The target was a hemerythrin-like domain-containing protein from Gammaproteobacteria, or possibly one domain of it. The binding site was a largely helical surface, where aromatic and aliphatic side chains lay among polar and charged ones.

Target sequence: MWDPFLDLGIESIDKQHRRIVDFINDLHEAHTSHNRLSVARTLDDLVDYTVTHFAFEEQLMKAAKYPLYDEHIKNHASFTAHIYQYKQRYEAGEDIVLPLISKLKLWLIHHIDVEDRKYIPYVNKNTTQSWIQTALTQFWKLTS

The starting design was a helical minibinder of 76 residues: SNNMTQEEYDERMAEIIEEAKELLKEMLKKGFSKKEVRETALEFFDVGLEAQKRGNKEEVVKELREFLKKVEKLLQ

Backbone model:
């Protein structure tokens, strides 16, 4: 479920955040349908999309000369490692889908509202009318 | 001379981005993984941003075109 107050004002990033929420909802629907193949496919897609999203977000922060860049990418790496651990546990047969969904939702809200929002003033100041945002928009679907 | 207006720069960058988009599509058609396509897109940003730090529009255009030529040769 998307809360409009989580929109940061960068269209490509906001669409990526909404897509992650869609994957989380798809994961819940696959789980309630008792379809293990659908759960596995959705989890793989969620992981791949999230890693791709982080990479583009990191390029945007780099372009914006965001002073807390290093801390932000460490947060991305930490979350990515946790998602991979859940994926491994699922593949080993553990019943982790509902706990994972809860963690993903809480983490995503905090990450967007607290961590991502901090870089927005730098992006607005440094990159709003640059080729960087045009390229992000054009390349996004090809790299997802 | 090498004086590039903002309008000329914007046009050149739009052309370069469209060319990059088509090369990324071609990478997918030739069997490159999505990870490899993403890494190429990220390198495009790195090349452009490093050139942009030096504040010369013509250098950004030149460096990105040179990068795209390398990608194009990879696909031949």
């Amino acid at each position: 479920m998307w809360d409009p107050f989580l929109d940061l004002g960068i269209e490509s990033i906001d669409k990526q955040h909404r897509r992650i929420v869609d994957f989380i909802n798809d994961l819940h629907e696959a789980h309630t349908s008792h379809n293990r193949l659908s759960v596995a496919r959705t989890l793989d897609d969620l992981v791949d999309y999230t890693v791709t999203h982080f990479a583009f977000e990191e390029q945007l922060m780099k372009a914006a000369k965001y002073p807390l860049y290093d801390e932000h990418i460490k947060n991305h790496a930490s979350f990515t490692a946790h998602i991979y651990q859940y994926k491994q546990r699922y593949e080993a047969g553990e019943d982790i889908v509902l706990p994972l969904i809860s963690k993903l939702k809480l983490w995503l809200i905090h990450h967007i509202d607290v961590e991502d929002r901090k870089y927005i003033p730098y992006v607005n100041k440094n990159t709003t009318q640059s080729w960087i945002q045009t390229a992000l928009t054009q390349f996004w679907k090809l790299t997802s | 001379s090498n004086n590039m207006t903002q309008e000329e720069y914007d046009e050149r960058m739009a052309e370069i981005i469209e060319e990059a988009k088509e090369l990324l599509k071609e990478m997918l058609k030739k069997g490159f993984s999505k990870k490899e396509v993403r890494e190429t897109a990220l390198e495009f940003f790195d090349v452009g941003l490093e050139a942009q730090k030096r504040g010369n529009k013509e250098e950004v255009v030149k460096e990105l075109r040179e990068f795209l030529k390398k990608v194009e040769k990879l696909l031949q």

All structures and binding outcomes here came from computation, and none was measured. Each variant was built on and compared with the reference, meaning the best design up to that point. Mutations always refer to the binder.

## Variant 1: Phe45Val/Lys53Gln

Phe45, on the binder's second helix, lay against the target's Phe56, Gln59, Trp131, Ile132, Ala135, Leu136 and Phe139. Lys53 had no lasting contact. The predicted effect was positive, and this variant became the reference.

Val45 kept to the target's Gln59, Leu136 and Phe139, while Gln53 grazed its Lys62. A smaller side chain may have let the helix sit more comfortably, or removing a positive charge near Lys62 may have helped. Neither mutation was tested alone.

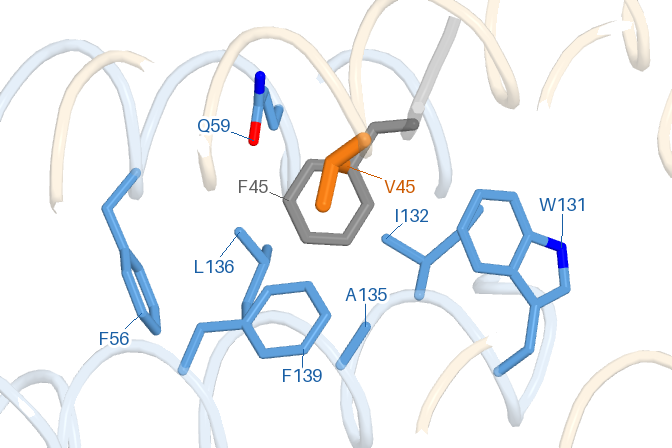
Phe45Val among target residues including Gln59, Leu136 and Phe139, with the old side chain gray, the new one orange and the target's residues blue. These views use one predicted model apiece and draw its polar contacts as dashes; the text follows the consensus of the predictions, so the two can differ.

## Variant 2: Arg38Asn/Val45Ile/Glu50Gly

Arg38 reached the target's Tyr49, Thr52, Trp140 and Thr143, and Val45 touched Gln59, Leu136 and Phe139. Glu50 formed a salt bridge with the target's Lys62. Together, the mutations had a negative predicted effect.

Asn38 still hydrogen-bonded to Thr143 but fell short of the aromatic residues, Ile45 lost Phe139, and Gly50 gave up the salt bridge. Any of these losses could have contributed.

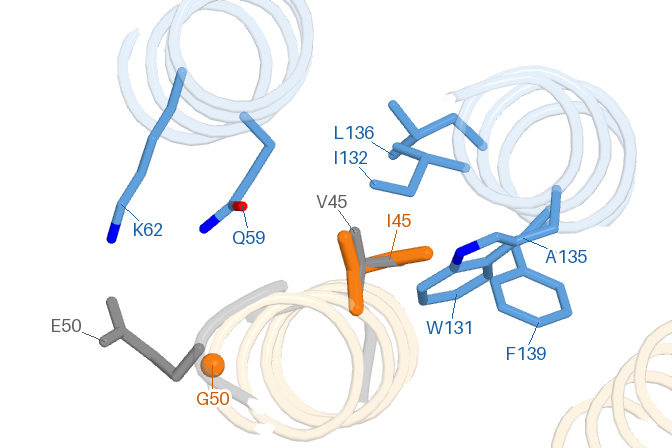
Val45Ile and Glu50Gly, with the target's Gln59, Lys62, Leu136 and Phe139.

## Variant 3: Gln52Met/Arg54Lys

Gln52 made a hydrogen bond to the target's Trp131, whereas Arg54 had no regular partner on the target. The predicted effect was neutral, so the reference stayed.

Met52 rested against Trp131 and Ile132, and Lys54 remained out of contact. New hydrophobic packing may have offset the lost hydrogen bond.

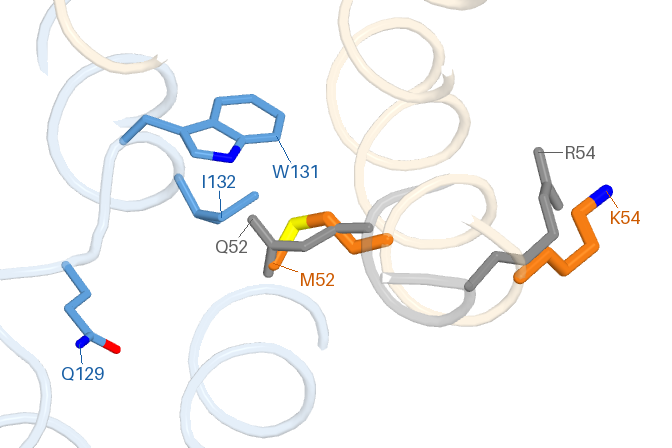
Gln52Met/Arg54Lys, with the target's Gln129, Trp131 and Ile132.

## Variant 4: Arg54Lys

Here only Arg54 changed, a second-helix residue that did not engage the target. Its predicted effect was negative.

Lys54 kept the charge and likewise touched nothing on the target. The contacts did not explain the decline, or its absence when Met52 was also present.

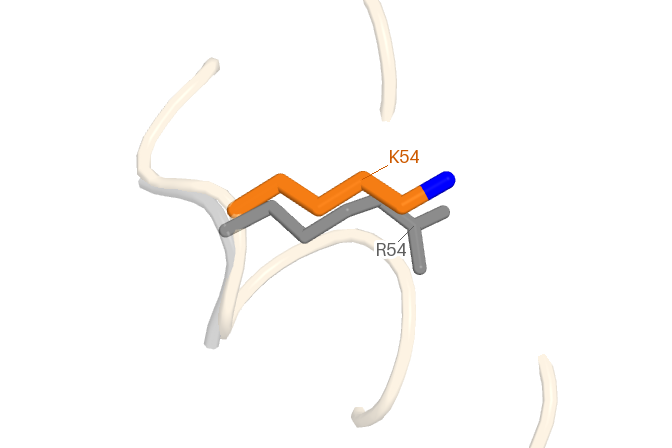
Arg54Lys, with no target residue near enough to draw.

## Variant 5: Gln52Met

This variant replaced only Gln52, the hydrogen-bonding partner of the target's Trp131. The predicted effect proved neutral.

Met52 contacted the target's Gln129, Trp131 and Ile132, and the binder's Asp46 gained a hydrogen bond to Gln59. Tryptophan offers both a polar NH and a broad nonpolar face, which may be why either side chain served.

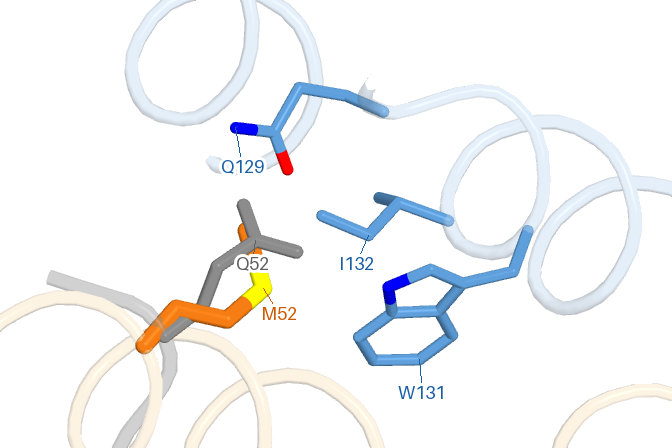
Gln52Met beside the target's Gln129, Trp131 and Ile132.

## Variant 6: Ala41Gly

The methyl group of Ala41, in the second helix, pressed against the target's Phe139. Removing it had a positive predicted effect, and Gly41 was carried into the new reference.

Gly41 only brushed Phe139. The binder's Leu42 gained contact with the target's Phe56, while Arg38 lost its hydrogen bond to the backbone of Thr143. Glycine usually destabilizes a helix, but here the extra room may have allowed a better fit around the ring.

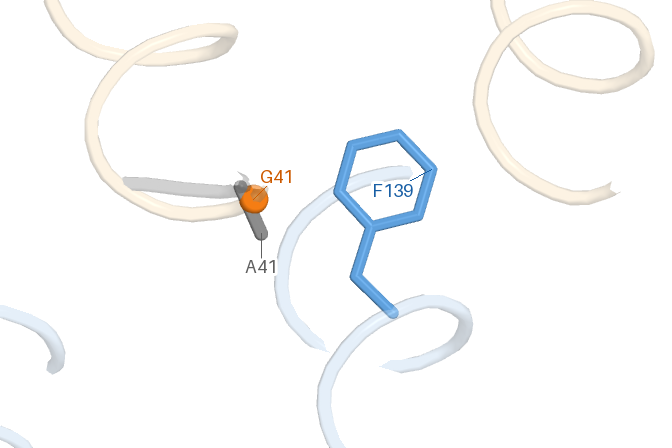
Ala41Gly next to the target's Phe139.

## Variant 7: Gln52Met

Gln52, still hydrogen-bonded to the target's Trp131, was replaced again, now with Gly41 present. Once more the predicted effect was neutral, and glutamine was retained.

Met52 met the target's Gln129, Trp131 and Ile132 as before, and the binder's Tyr9 gained a hydrogen bond to Trp131. The exchange again looked like an even trade.

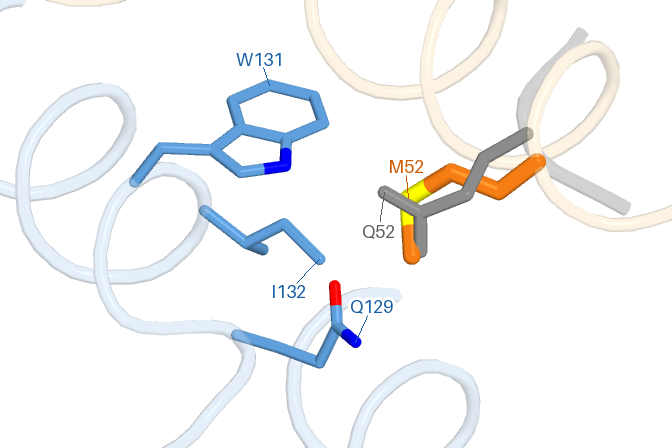
Gln52Met in the Gly41 background, with the target's Gln129, Trp131 and Ile132.

## Variant 8: Glu63Asp

Glu63 sat on the binder's third helix without a persistent target contact. Shortening it had a negligible predicted effect, leaving the reference unchanged.

Asp63 also stayed clear of the target and preserved the charge, so the interface probably had little to respond to.

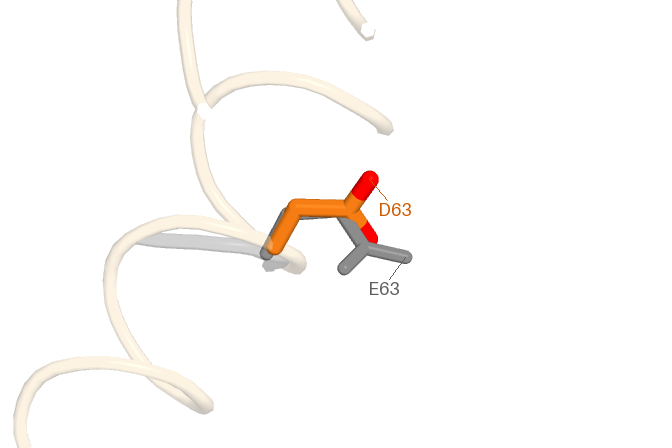
Glu63Asp, with no target residue within drawing distance.

## Variant 9: Leu24Val

Leu24, on the first helix, nestled against the target's Phe139 and Leu142. The predicted effect was strongly negative.

Val24 touched the same residues, but the binder's Ile17 and Lys21 both lost Phe139. The shorter, beta-branched side chain probably filled the space poorly and disturbed the neighboring packing.

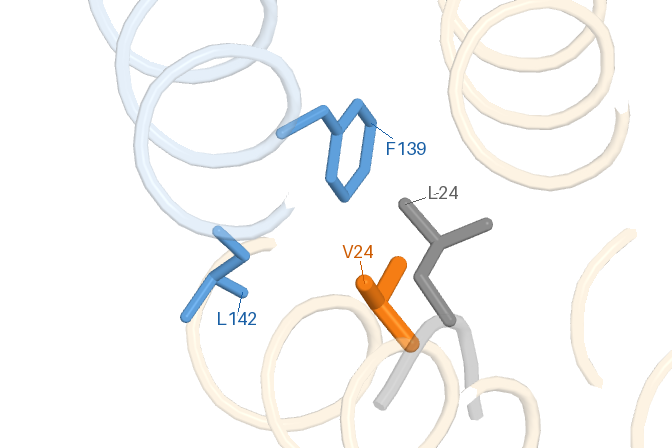
Leu24Val against the target's Phe139 and Leu142.

## Variant 10: Lys21Phe/Val45Ala

Lys21 lay along the target's Phe139 and Leu142, and Val45 now contacted Gln59 and Leu136. This pair had a negative predicted effect.

Phe21 added the target's Gln138, while Ala45 touched Ile132 and Leu136 but lost Gln59. The backbone hydrogen bond between the binder's Leu42 and Gln59 also disappeared. Alanine may have been too small, although Phe21 could equally have been responsible.

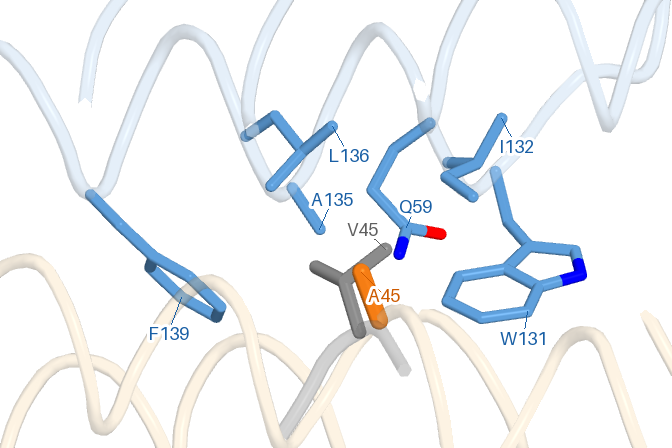
Val45Ala, with target residues including Gln59, Ile132 and Leu136.

## Variant 11: Met13Gly/Leu64Ile

Met13 and Leu64 met the target's Trp131 from the first and third helices, respectively. For this variant, the predicted effect was negative.

Ile64 kept Trp131 and added Ile132, but Gly13 scarcely reached the tryptophan, and the binder's Gln52 lost its hydrogen bond to it. Removing methionine may have loosened the cradle around that ring, though the mutations were not separated.

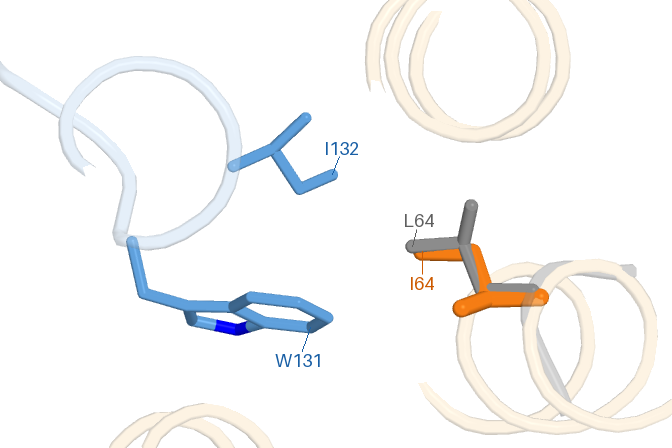
Leu64Ile near the target's Trp131 and Ile132.

## Variant 12: Lys21Phe/Lys35Glu

Lys21 leaned on the target's Phe139 and Leu142, while Lys35 formed a salt bridge with its Asp48. The predicted effect was negative by a wide margin.

Phe21 again added Gln138, and Glu35 placed a negative charge close to Asp48. Turning attraction into repulsion was a plausible cause, but Phe21, present in both this variant and variant 10, may have shared the cost.

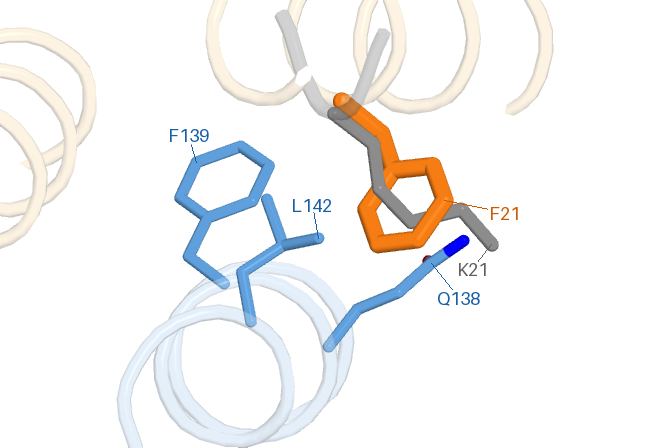
Lys21Phe, with the target's Gln138, Phe139 and Leu142.

## Variant 13: Gly48Ala/Gln53Thr

Gly48 lay just within reach of the target's Trp131, and Gln53 lightly touched its Lys62. The predicted effect came out negative.

Ala48 packed against Trp131, but the binder's Gln52 lost its hydrogen bond there, and Thr53 had no stable contact. The added methyl may have crowded the tryptophan, or threonine may have suited the helix less well.

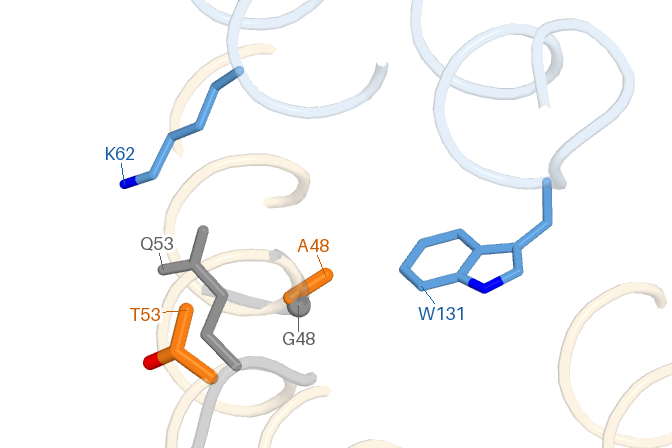
Gly48Ala/Gln53Thr, with the target's Trp131 and Lys62.

## Variant 14: Leu24Tyr

Leu24, in contact with the target's Phe139 and Leu142, was exchanged for an aromatic residue. A large negative effect was predicted.

Tyr24 kept both partners, but Phe139 lost the binder's Ile17, Ala20 and Lys21 and met Arg38 and Leu42 instead. The bulky ring apparently shifted the packing. Taken with the valine result, this suggested a space closely matched to leucine.

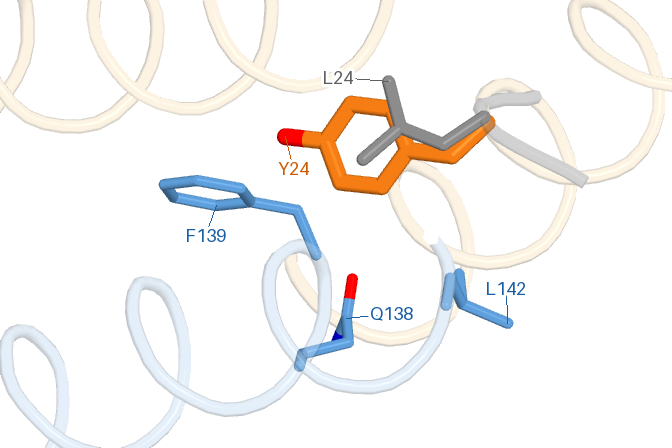
Leu24Tyr, with the target's Gln138, Phe139 and Leu142.

## Variant 15: Ala20Asp/Lys21Glu/Val37Phe

Ala20 touched the target's Phe139, Lys21 touched Phe139 and Leu142, and Val37 rested on Thr143. The combined predicted effect was sharply negative.

Asp20 fell out of contact, Glu21 met only Gln138, and Phe37 spread over Phe139, Leu142 and Thr143. The binder's Ile17 lost Ala135 and Phe139. The acidic groups probably suited this nonpolar patch poorly, and the new ring may have displaced the first helix.

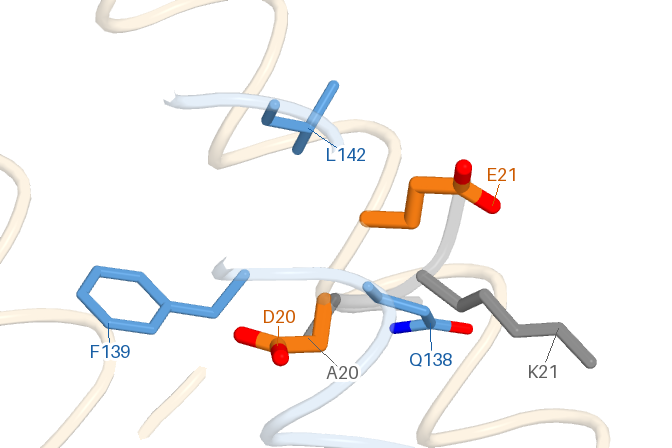
Lys21Glu and Ala20Asp, with the target's Gln138, Phe139 and Leu142.

## Variant 16: Leu49Trp/Glu50Tyr/Val60Lys

Leu49 contacted the target's Lys62 and Ile132, Glu50 formed a salt bridge with Lys62, and Val60 skimmed Trp131. These mutations had a strongly negative predicted effect.

The variant could not be placed reliably on the target, so its contacts were unknown. Added bulk, a lost salt bridge and a charge near Trp131 were all possible causes.

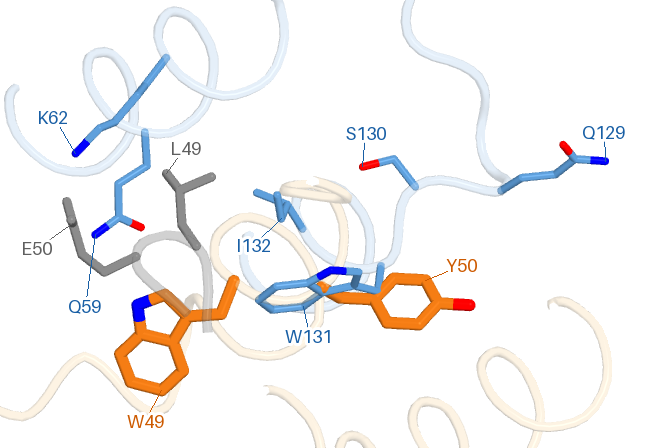
Leu49Trp and Glu50Tyr laid onto the reference's pose, near the target's Lys62, Trp131 and Ile132.

## Variant 17: Ile17Asp/Phe44Leu

Ile17 bridged the target's Trp131, Ala135 and Phe139, and Phe44 also bore on Phe139. The predicted effect was heavily negative.

No trustworthy binding arrangement emerged. Burying aspartate among nonpolar residues is costly, which made Asp17 the likelier cause, though a contribution from Leu44 could not be excluded.

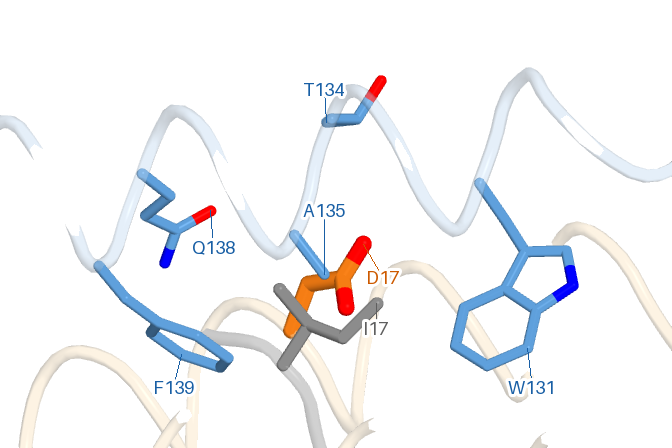
Ile17Asp, with target residues including Trp131, Ala135 and Phe139.

## Variant 18: Ala20Met/Phe44Met/Asp46Glu

Ala20 and Phe44 both contacted the target's Phe139, while Asp46 made only glancing contact with its Gln59 and Lys62. The predicted effect was positive, and this variant became the reference.

Both methionines packed against Phe139, and Glu46 formed a hydrogen bond to Gln59 and a salt bridge with Lys62. Glutamate's extra reach and methionine's flexibility may each have helped, but their shares remained unknown.

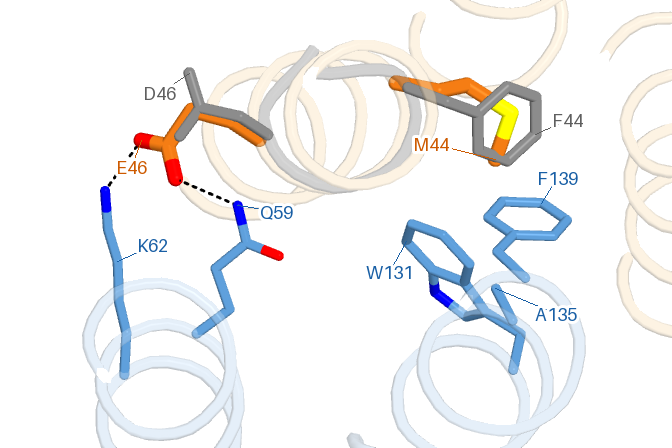
Phe44Met and Asp46Glu, with target residues including Phe139, Gln59 and Lys62.

## What the predictions favored

Variant 18 was the best design overall, carrying Ala20Met/Ala41Gly/Phe44Met/Phe45Val/Asp46Glu/Lys53Gln. Its predicted binding was far better than that of the starting design, and its interface was modelled with confidence.

Final sequence: SNNMTQEEYDERMAEIIEEMKELLKEMLKKGFSKKEVRETGLEMVEVGLEAQQRGNKEEVVKELREFLKKVEKLLQ

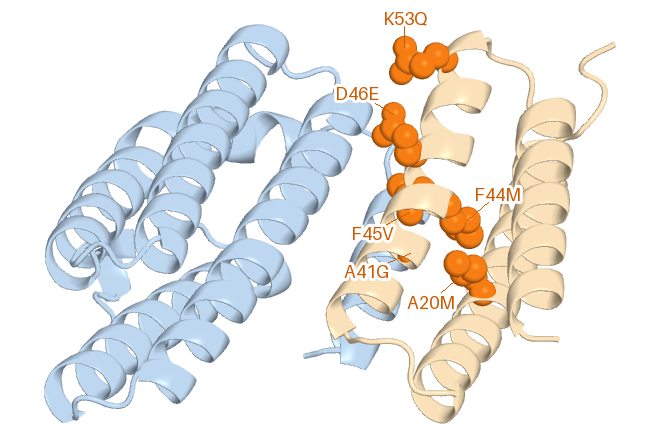
The final complex, with the target pale blue, the binder pale orange and the side chains that differ from the start as orange spheres.

The predictions favored closely fitted nonpolar side chains around the target's Phe139 and Leu142: Ile17, Met20, Leu24 and Met44 on the binder, with Gly41 leaving room and a compact Val45 alongside. The target's Trp131 was held by the binder's Met13, Ile17 and Leu64, while position 52 accepted glutamine or methionine. At the polar rim, the preferred design paired its Lys35 with the target's Asp48, Glu46 with Gln59 and Lys62, and the long Arg38 with Tyr49, Thr52, Trp140 and Thr143.

The clearest changes to avoid were valine or tyrosine in place of the binder's Leu24. Evidence from combined mutations also argued against acidic residues at binder positions 17, 20, 21 and 35, phenylalanine at 21, glycine at 13 and bulky aromatics at 49 and 50. Overall, the predictions favored snug packing and complementary charges over sheer side-chain size.